Interviewer: The target is a DUF1795 domain-containing protein from Enterobacterales, with this sequence: MDKRMCRFSEGMITLPEGYSERTLNTFADPSGREPPITLSRDSLGNCNSLEEYIASQLGLLQQQTKGWRQAPCEEAELGEGLATGVMLSYDFLRPDNLRLFQKQALFTLDMEHLLIFSLSSPCEPTQADTQRFNAILQSFRIDI

The starting design is a minibinder of 63 residues: EYYEVLTSVKTKDGDTAFAELELDEDGKIVYAYVYFNGKAYEVYAEKHALDSPFDVVNFAVSQ

Predicted complex (target, then binder):
Amino acid sequence: MDKRMCRFSEGMITLPEGYSERTLNTFADPSGREPPITLSRDSLGNCNSLEEYIASQLGLLQQQTKGWRQAPCEEAELGEGLATGVMLSYDFLRPDNLRLFQKQALFTLDMEHLLIFSLSSPCEPTQADTQRFNAILQSFRIDI
Amino acid sequence: EYYEVLTSVKTKDGDTAFAELELDEDGKIVYAYVYFNGKAYEVYAEKHALDSPFDVVNFAVSQ
């Protein structure tokens, strides 16, 4: 991206000097039947690796929620070999004692720029949910 | 129709909170749980005209 250009689906803007993009994209199925997907951004901050960042963030969330369950982490791929990252699958009890299921794929594009794709569901994600999530990851391209 | 997403949000003080947002079909935040400081805060975002995850989180933690 040239200079501080920030691109959206409608076009682009130039960010003021010193501003950082904190855009959250939410992608929803219009029917409401399929789980929504989000794309968020972060930086490693004081963490030295993606793994350290994940441990810190999940540790914070786990300490503040009940009924934590987490599957083993898996490798994730962004685009067709553009980057390798981490796939997380976890769920926890909401205050109303119903569960929220999360599937997340995290990638570092550089040391200071994380992309975080998330799928949220009231039920365990289905095979179809996972396939759609993976298709989104595979579709990612760097654009100019 | 409503749907839920979970995202991390920095508070105005720079601390990490987690917001579970309930969105309507237009993507407007109507309700949230905010997980911060060992608690889960219930936030009626529509009632208090809170339009962004940042506003939701900072409303919750200021309670």
């Amino acid at each position: 991206m040239d200079k501080r250009m920030c691109r959206f689906s409608e076009g682009m803007i130039t960010l003021p000097e010193g501003y950082s993009e904190r855009t959250l994209n939410t992608f929803a199925d219009p029917s409401g039947r399929e789980p929504p997907i989000t794309l968020s951004r972060d930086s490693l901050g004081n963490c030295n690796s993606l793994e350290e960042y994940i441990a810190s963030q999940l540790g914070l969330l786990q300490q503040q929620t009940k009924g934590w369950r987490q599957a083993p982490c898996e490798e994730a791929e962004l685009g067709e070999g553009l980057a390798t990252g981490v796939m997380l699958s976890y769920d926890f009890l909401r205050p109303d004692n119903l569960r929220l299921f999360q599937k997340q794929a995290l990638f570092t594009l550089d040391m200071e720029h994380l992309l975080i794709f998330s799928l949220s569901s009231p039920c365990e994600p289905t095979q179809a949910d996972t396939q759609r999530f993976n298709a989104i990851l595979q579709s990612f391209r760097i654009d100019i | 129709e409503y749907y839920e997403v979970l995202t991390s949000v920095k508070t105005k003080d720079g601390d990490t909170a987690f917001a579970e947002l309930e969105l309507d079909e237009d993507g407007k935040i109507v309700y949230a749980y905010v997980y911060f400081n060992g608690k889960a805060y219930e936030v009626y975002a529509e009632k208090h005209a809170l339009d962004s995850p940042f506003d939701v989180v900072n409303f919750a933690v200021s309670q």

What does the site look like?

Designer: The structures and binding outcomes here are computed predictions, not measurements. The binder's first strand lies along the target's sheet, with Leu6 against target Phe92, Leu100 and Gln102. Binder Phe18 rests on a target helix at Gln57, Leu60 and Leu61, while binder Glu4 and Glu20 form salt bridges with target Arg94.

Interviewer: The first round changes binder Glu4 to Pro and Glu20 to Leu. What happens?

Designer: Predicted affinity rises, making this the running best. Both salt bridges go, but Pro4 settles against target Leu100 and Pro122, and Leu20 against target Arg94 and Leu100. Binder Glu22 takes over pairing with the arginine. Together, the mutations probably cover more nonpolar surface while leaving that charge partnered.

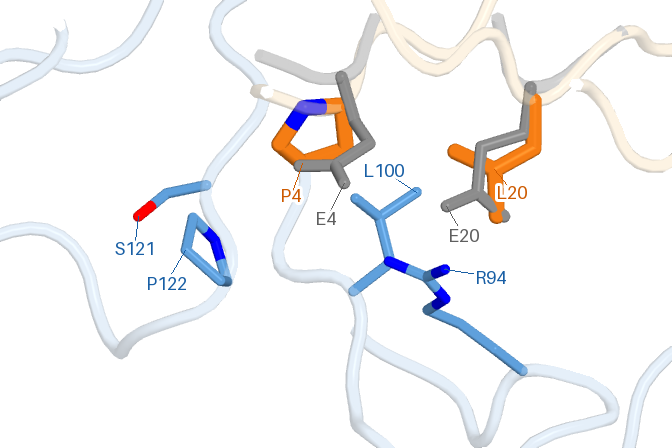
Glu4 to Pro and Glu20 to Leu, with old side chains gray, new ones orange, and target Arg94, Leu100 and Pro122 blue. Only one of the repeated predictions is pictured each time, with dashes for its possible hydrogen bonds; the text follows the consensus of the predictions, so the two can differ.

Interviewer: What about Tyr3 to Ser and Lys10 to Arg, in the binder's first strand?

Designer: Predicted affinity rises again, and both carry forward. Ser3 keeps the tyrosine's contact with target Pro36 but gives up Ala28. Where Lys10 only grazed target Asp42, Arg10 forms a salt bridge, for which its broad charged tip is well suited. Either mutation could be responsible.

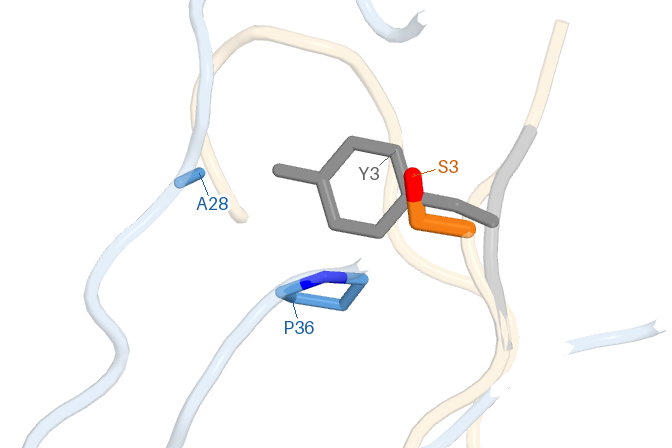
Tyr3 to Ser, beside target Ala28 and Pro36.

Interviewer: And Phe18 to Leu with Tyr35 to Phe, in its second and third strands?

Designer: Predicted affinity falls sharply, so the running best stands. Phe18 covered the target helix, and Tyr35 met target Gln64 and Thr65. The variant cannot be placed reliably, so a looser fit there is only a guess.

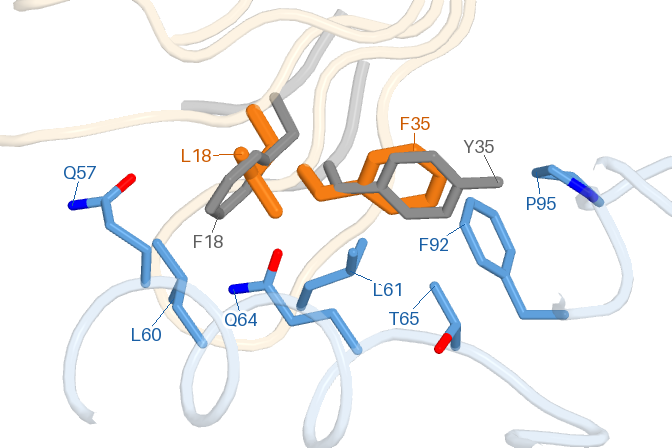
Phe18 to Leu and Tyr35 to Phe, with target Gln57, Leu60, Leu61, Gln64 and Thr65.

Interviewer: How do Thr7 to Leu and Leu23 to Phe fare?

Designer: The pair is dropped because predicted affinity falls. Leu7 keeps the threonine's contact with target Leu24 and adds Thr38. Leu23 brushed target Thr26, whereas Phe23 finds no lasting partner, and binder Thr16 loses its packing against target Gln57. Those losses may outweigh the gain.

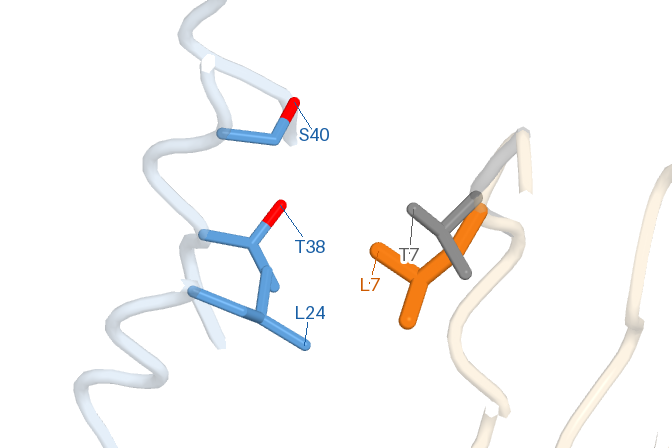
Thr7 to Leu, near target Leu24, Thr38 and Ser40.

Interviewer: Suppose the mutations are Thr7 to Tyr and Leu20 to Trp?

Designer: There is a large fall in predicted affinity, and neither stays. The rings may be too bulky where Thr7 met target Leu24 and Leu20 met target Arg94 and Leu100, but the modelled complex is too uncertain to tell.

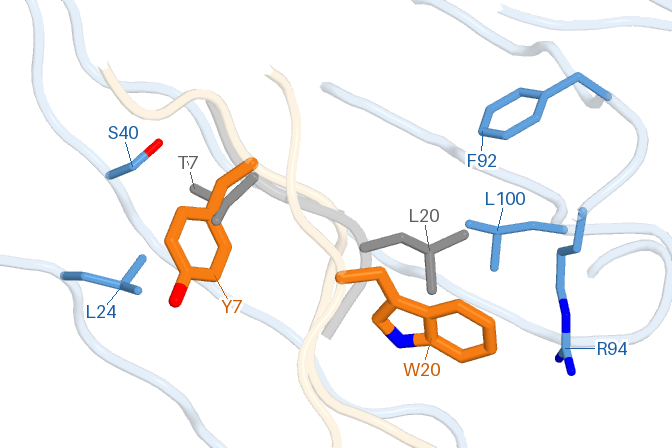
Thr7 to Tyr and Leu20 to Trp, with target Leu24, Arg94 and Leu100.

Interviewer: What of Leu20 to Phe, with Glu25 to Ile in a binder loop?

Designer: Predicted affinity falls steeply, and both are discarded. Phe20 keeps the leucine's partners, and Ile25 reaches target Pro30 where the glutamate had no stable contact. However, binder Pro4 loses target Pro122, so perhaps the larger ring disturbs the neighbouring strand's fit.

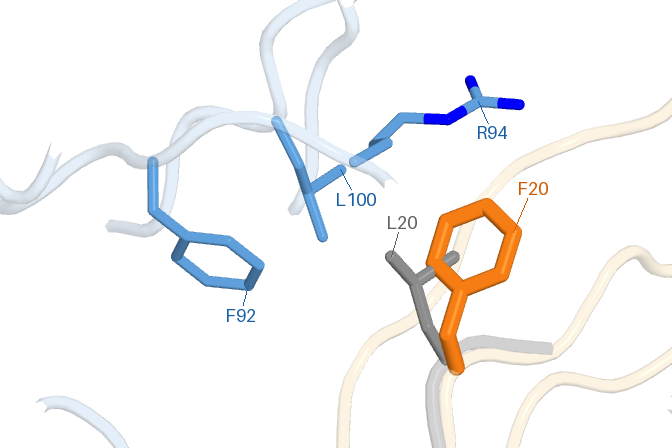
Leu20 to Phe, beside target Phe92, Arg94 and Leu100.

Interviewer: The next round combines Thr7 to Ile, Glu22 to Phe and Tyr44 to Asp. The result?

Designer: Predicted affinity falls far below the running best, which stays. Removing Glu22's salt bridge to target Arg94 is a plausible cause. Yet Thr7 touched target Leu24, and Tyr44, without a steady target partner, might support the fold. No dependable binding arrangement emerges to settle it.

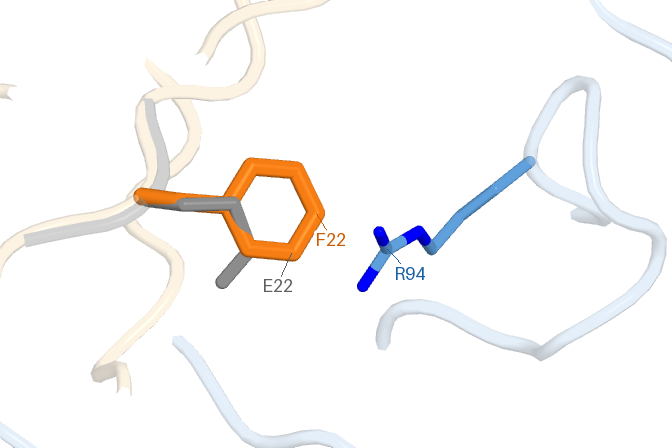
Glu22 to Phe near target Arg94, with the variant laid onto the earlier design's pose.

Interviewer: And Pro4 to Ala with Leu20 to Gln?

Designer: Neither is kept, as predicted affinity falls heavily. Pro4 nestled against target Leu100, Ser121 and Pro122, while the smaller alanine only skims the surface. Gln20 keeps the leucine's partners but is more polar. Binder Leu6 also loses its packing on target Leu100 and a backbone hydrogen bond to target Gln102, suggesting the whole patch loosens.

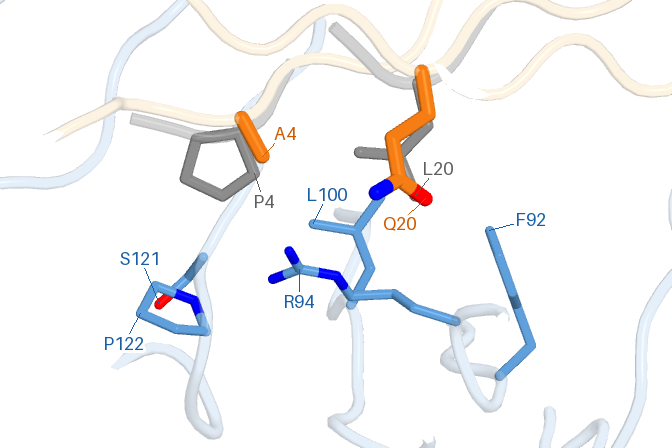
Pro4 to Ala and Leu20 to Gln, with target Arg94, Leu100, Ser121 and Pro122.

Interviewer: What comes of Arg10 to Tyr, Phe18 to Ile and Tyr35 to Trp?

Designer: Predicted affinity falls a long way, leaving the running best unchanged. Tyrosine cannot replace the salt bridge to target Asp42, and the other mutations reshape side chains that met the target helix. With the binder's placement unresolved, the new contacts are unknown.

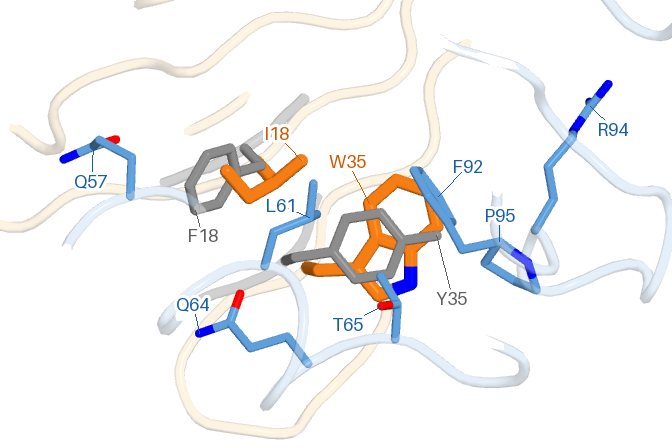
Phe18 to Ile and Tyr35 to Trp, with target Gln57, Leu61, Gln64 and Thr65.

Interviewer: How about Thr7 to Leu, Gly27 to Leu and Ala40 to Val?

Designer: Predicted affinity rises, and all three join the running best. Leu7 again adds target Thr38 to Leu24. In the loop, Leu27 reaches target Thr26 and Ala28, where glycine had no lasting contact, while Val40, like the alanine, stays marginal. Since Leu7 also appeared in a losing pair, its companions probably make the difference.

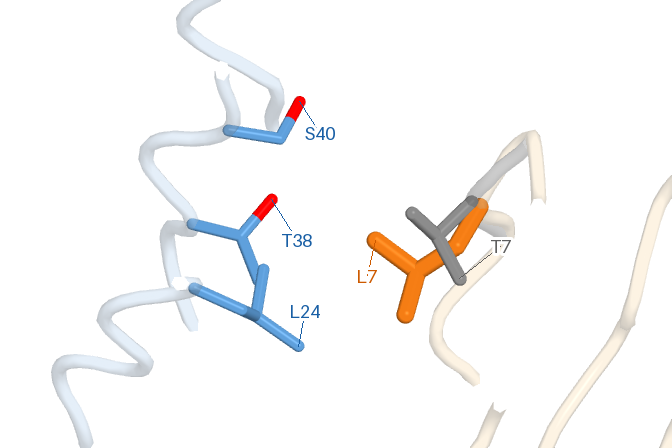
Thr7 to Leu, with target Leu24, Thr38 and Ser40.

Interviewer: Then Leu23 to Ile, Glu25 to Lys and Asn37 to Asp?

Designer: Predicted affinity is about level, so none is adopted. From previously unengaged positions, Ile23 brushes target Thr26 and Pro36, and Lys25 meets target Gly32 and hydrogen bonds to the backbone of target Ser31. Asp37 retains a backbone hydrogen bond to target Gln64. Binder Thr16 loses target Leu60, possibly offsetting the additions.

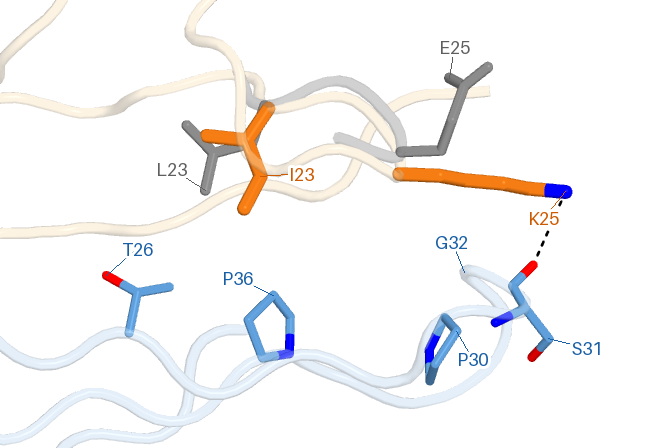
Leu23 to Ile and Glu25 to Lys, near target Thr26, Ser31, Gly32 and Pro36.

Interviewer: What follows from Leu20 to Ala, Leu27 to Val, Lys39 to Arg and Val40 to Met?

Designer: A steep fall in predicted affinity rules the set out. Ala20 loses target Arg94 and scarcely reaches Leu100, and Val27 keeps target Thr26 but loses Ala28. Arg39 stays peripheral, while Met40 makes fuller contact with target Pro95. Shortening the two leucines is the likeliest cost.

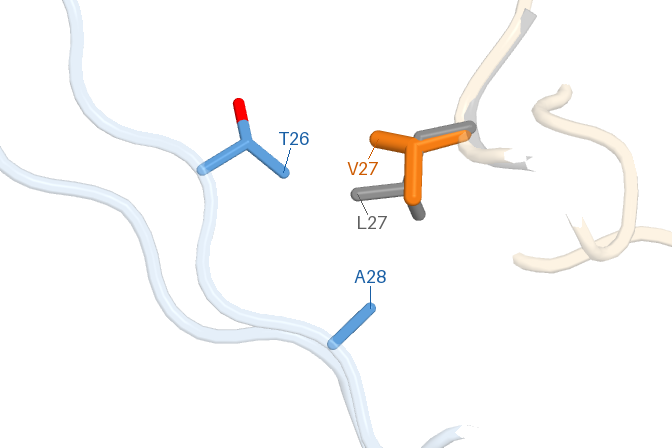
Leu27 to Val, beside target Thr26 and Ala28.

Interviewer: And Tyr31 to Phe with Asn37 to Asp?

Designer: Predicted affinity hardly moves, and the running best holds. Neither ring at binder position 31 steadily engages the target. Position 37 bonds to target Gln64 through its backbone, which may explain why either side chain serves.

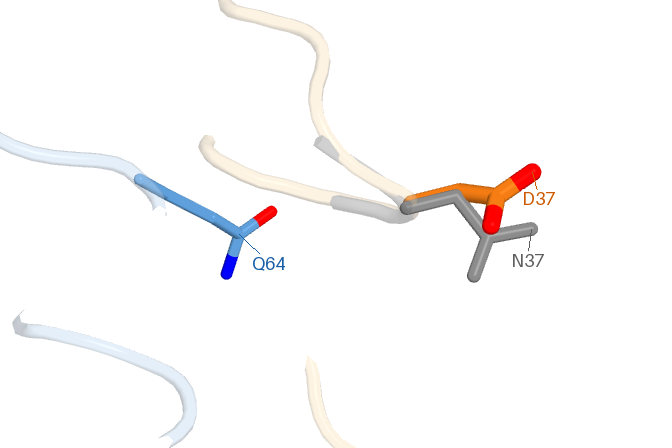
Asn37 to Asp, next to target Gln64.

Interviewer: What about Glu22 to Leu, Leu23 to Ile, Asn37 to Asp and Tyr44 to Asp?

Designer: Predicted affinity falls sharply, so nothing carries forward. The modelled placement is unreliable, but Ile23 and Asp37 were tolerated earlier. That points to the lost salt bridge with target Arg94, the new charge in the binder's fourth strand, or both.

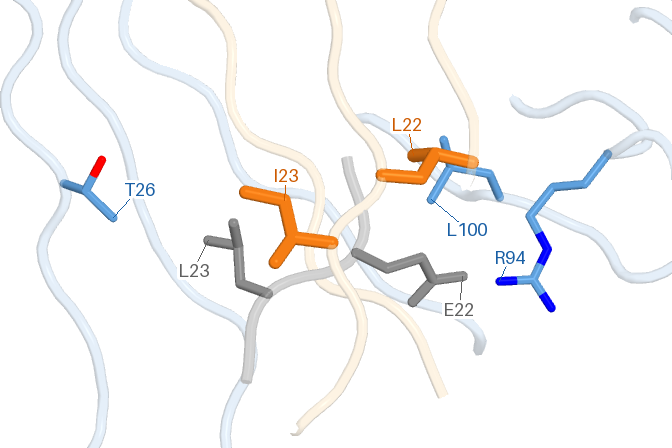
Glu22 to Leu and Leu23 to Ile, with target Thr26, Arg94 and Leu100.

Interviewer: How do Glu1 to Gly, Leu23 to Ile, Glu25 to Lys and Tyr31 to Phe fare?

Designer: Predicted affinity rises, giving a new running best. None of these positions had a steady target partner. Now Ile23 rests against target Pro36 and Lys25 grazes target Pro30 and Gly32, while Gly1 and Phe31 remain unengaged. The added packing may help, but all except Gly1 appeared in neutral rounds, so the contacts do not fully explain the rise.

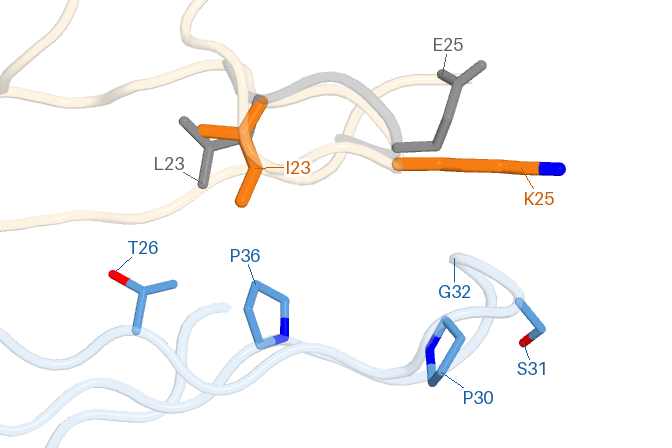
Leu23 to Ile and Glu25 to Lys, with target Pro30, Gly32 and Pro36.

Interviewer: And Arg10 to Ile with Lys25 to Tyr?

Designer: Predicted affinity falls greatly, and both are rejected. Tyr25 lies against target Ser31 and Gly32, a loop the lysine only brushed. Ile10, however, loses the salt bridge to target Asp42, and binder Leu6 loses its backbone hydrogen bonds to target Gln102 and Ser120. The arginine may help hold that strand in place.

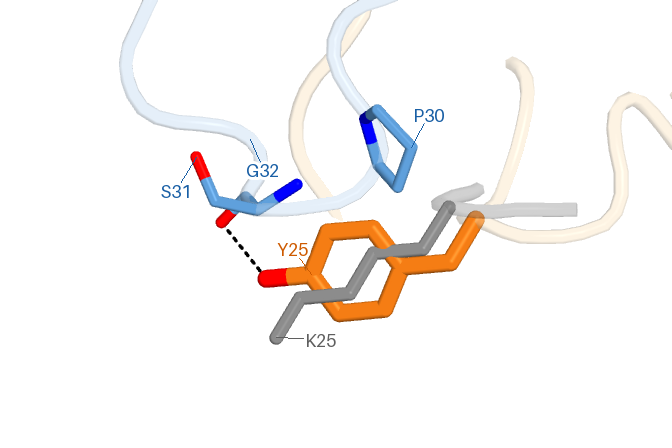
Lys25 to Tyr, beside target Pro30, Ser31 and Gly32.

Interviewer: Which design is best overall?

Designer: The one from round fifteen, with predicted affinity far above the start and a confidently modelled interface: GYSPVLLSVRTKDGDTAFALLEIDKDLKIVFAYVYFNGKVYEVYAEKHALDSPFDVVNFAVSQ

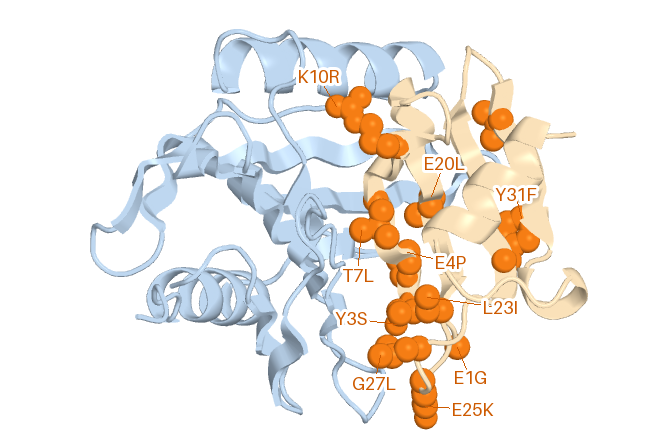
The final complex, with the target pale blue, the binder pale orange, and side chains that differ from the start as orange spheres.

Interviewer: So what does this target want from a binder?

Designer: The predictions favor a nonpolar cluster of binder Pro4, Leu6 and Leu20 around target Leu100, with Leu6's backbone bonded to target Gln102 and Ser120. They favor complementary charges, binder Arg10 for target Asp42 and binder Glu22 for target Arg94, and the binder's aromatic Phe18 and Tyr35 along the target helix. Aliphatic side chains at binder positions 7, 23 and 27 extend the packing to target Thr38, Pro36 and Ala28.

The mutations all came in groups, so individual roles are inferences. Still, the predictions argue against aromatic, tiny or polar replacements for binder Leu20, against removing either salt bridge, and against changing binder Phe18 and Tyr35 together. Extra contacts at the rim do not appear to repay losses at these positions.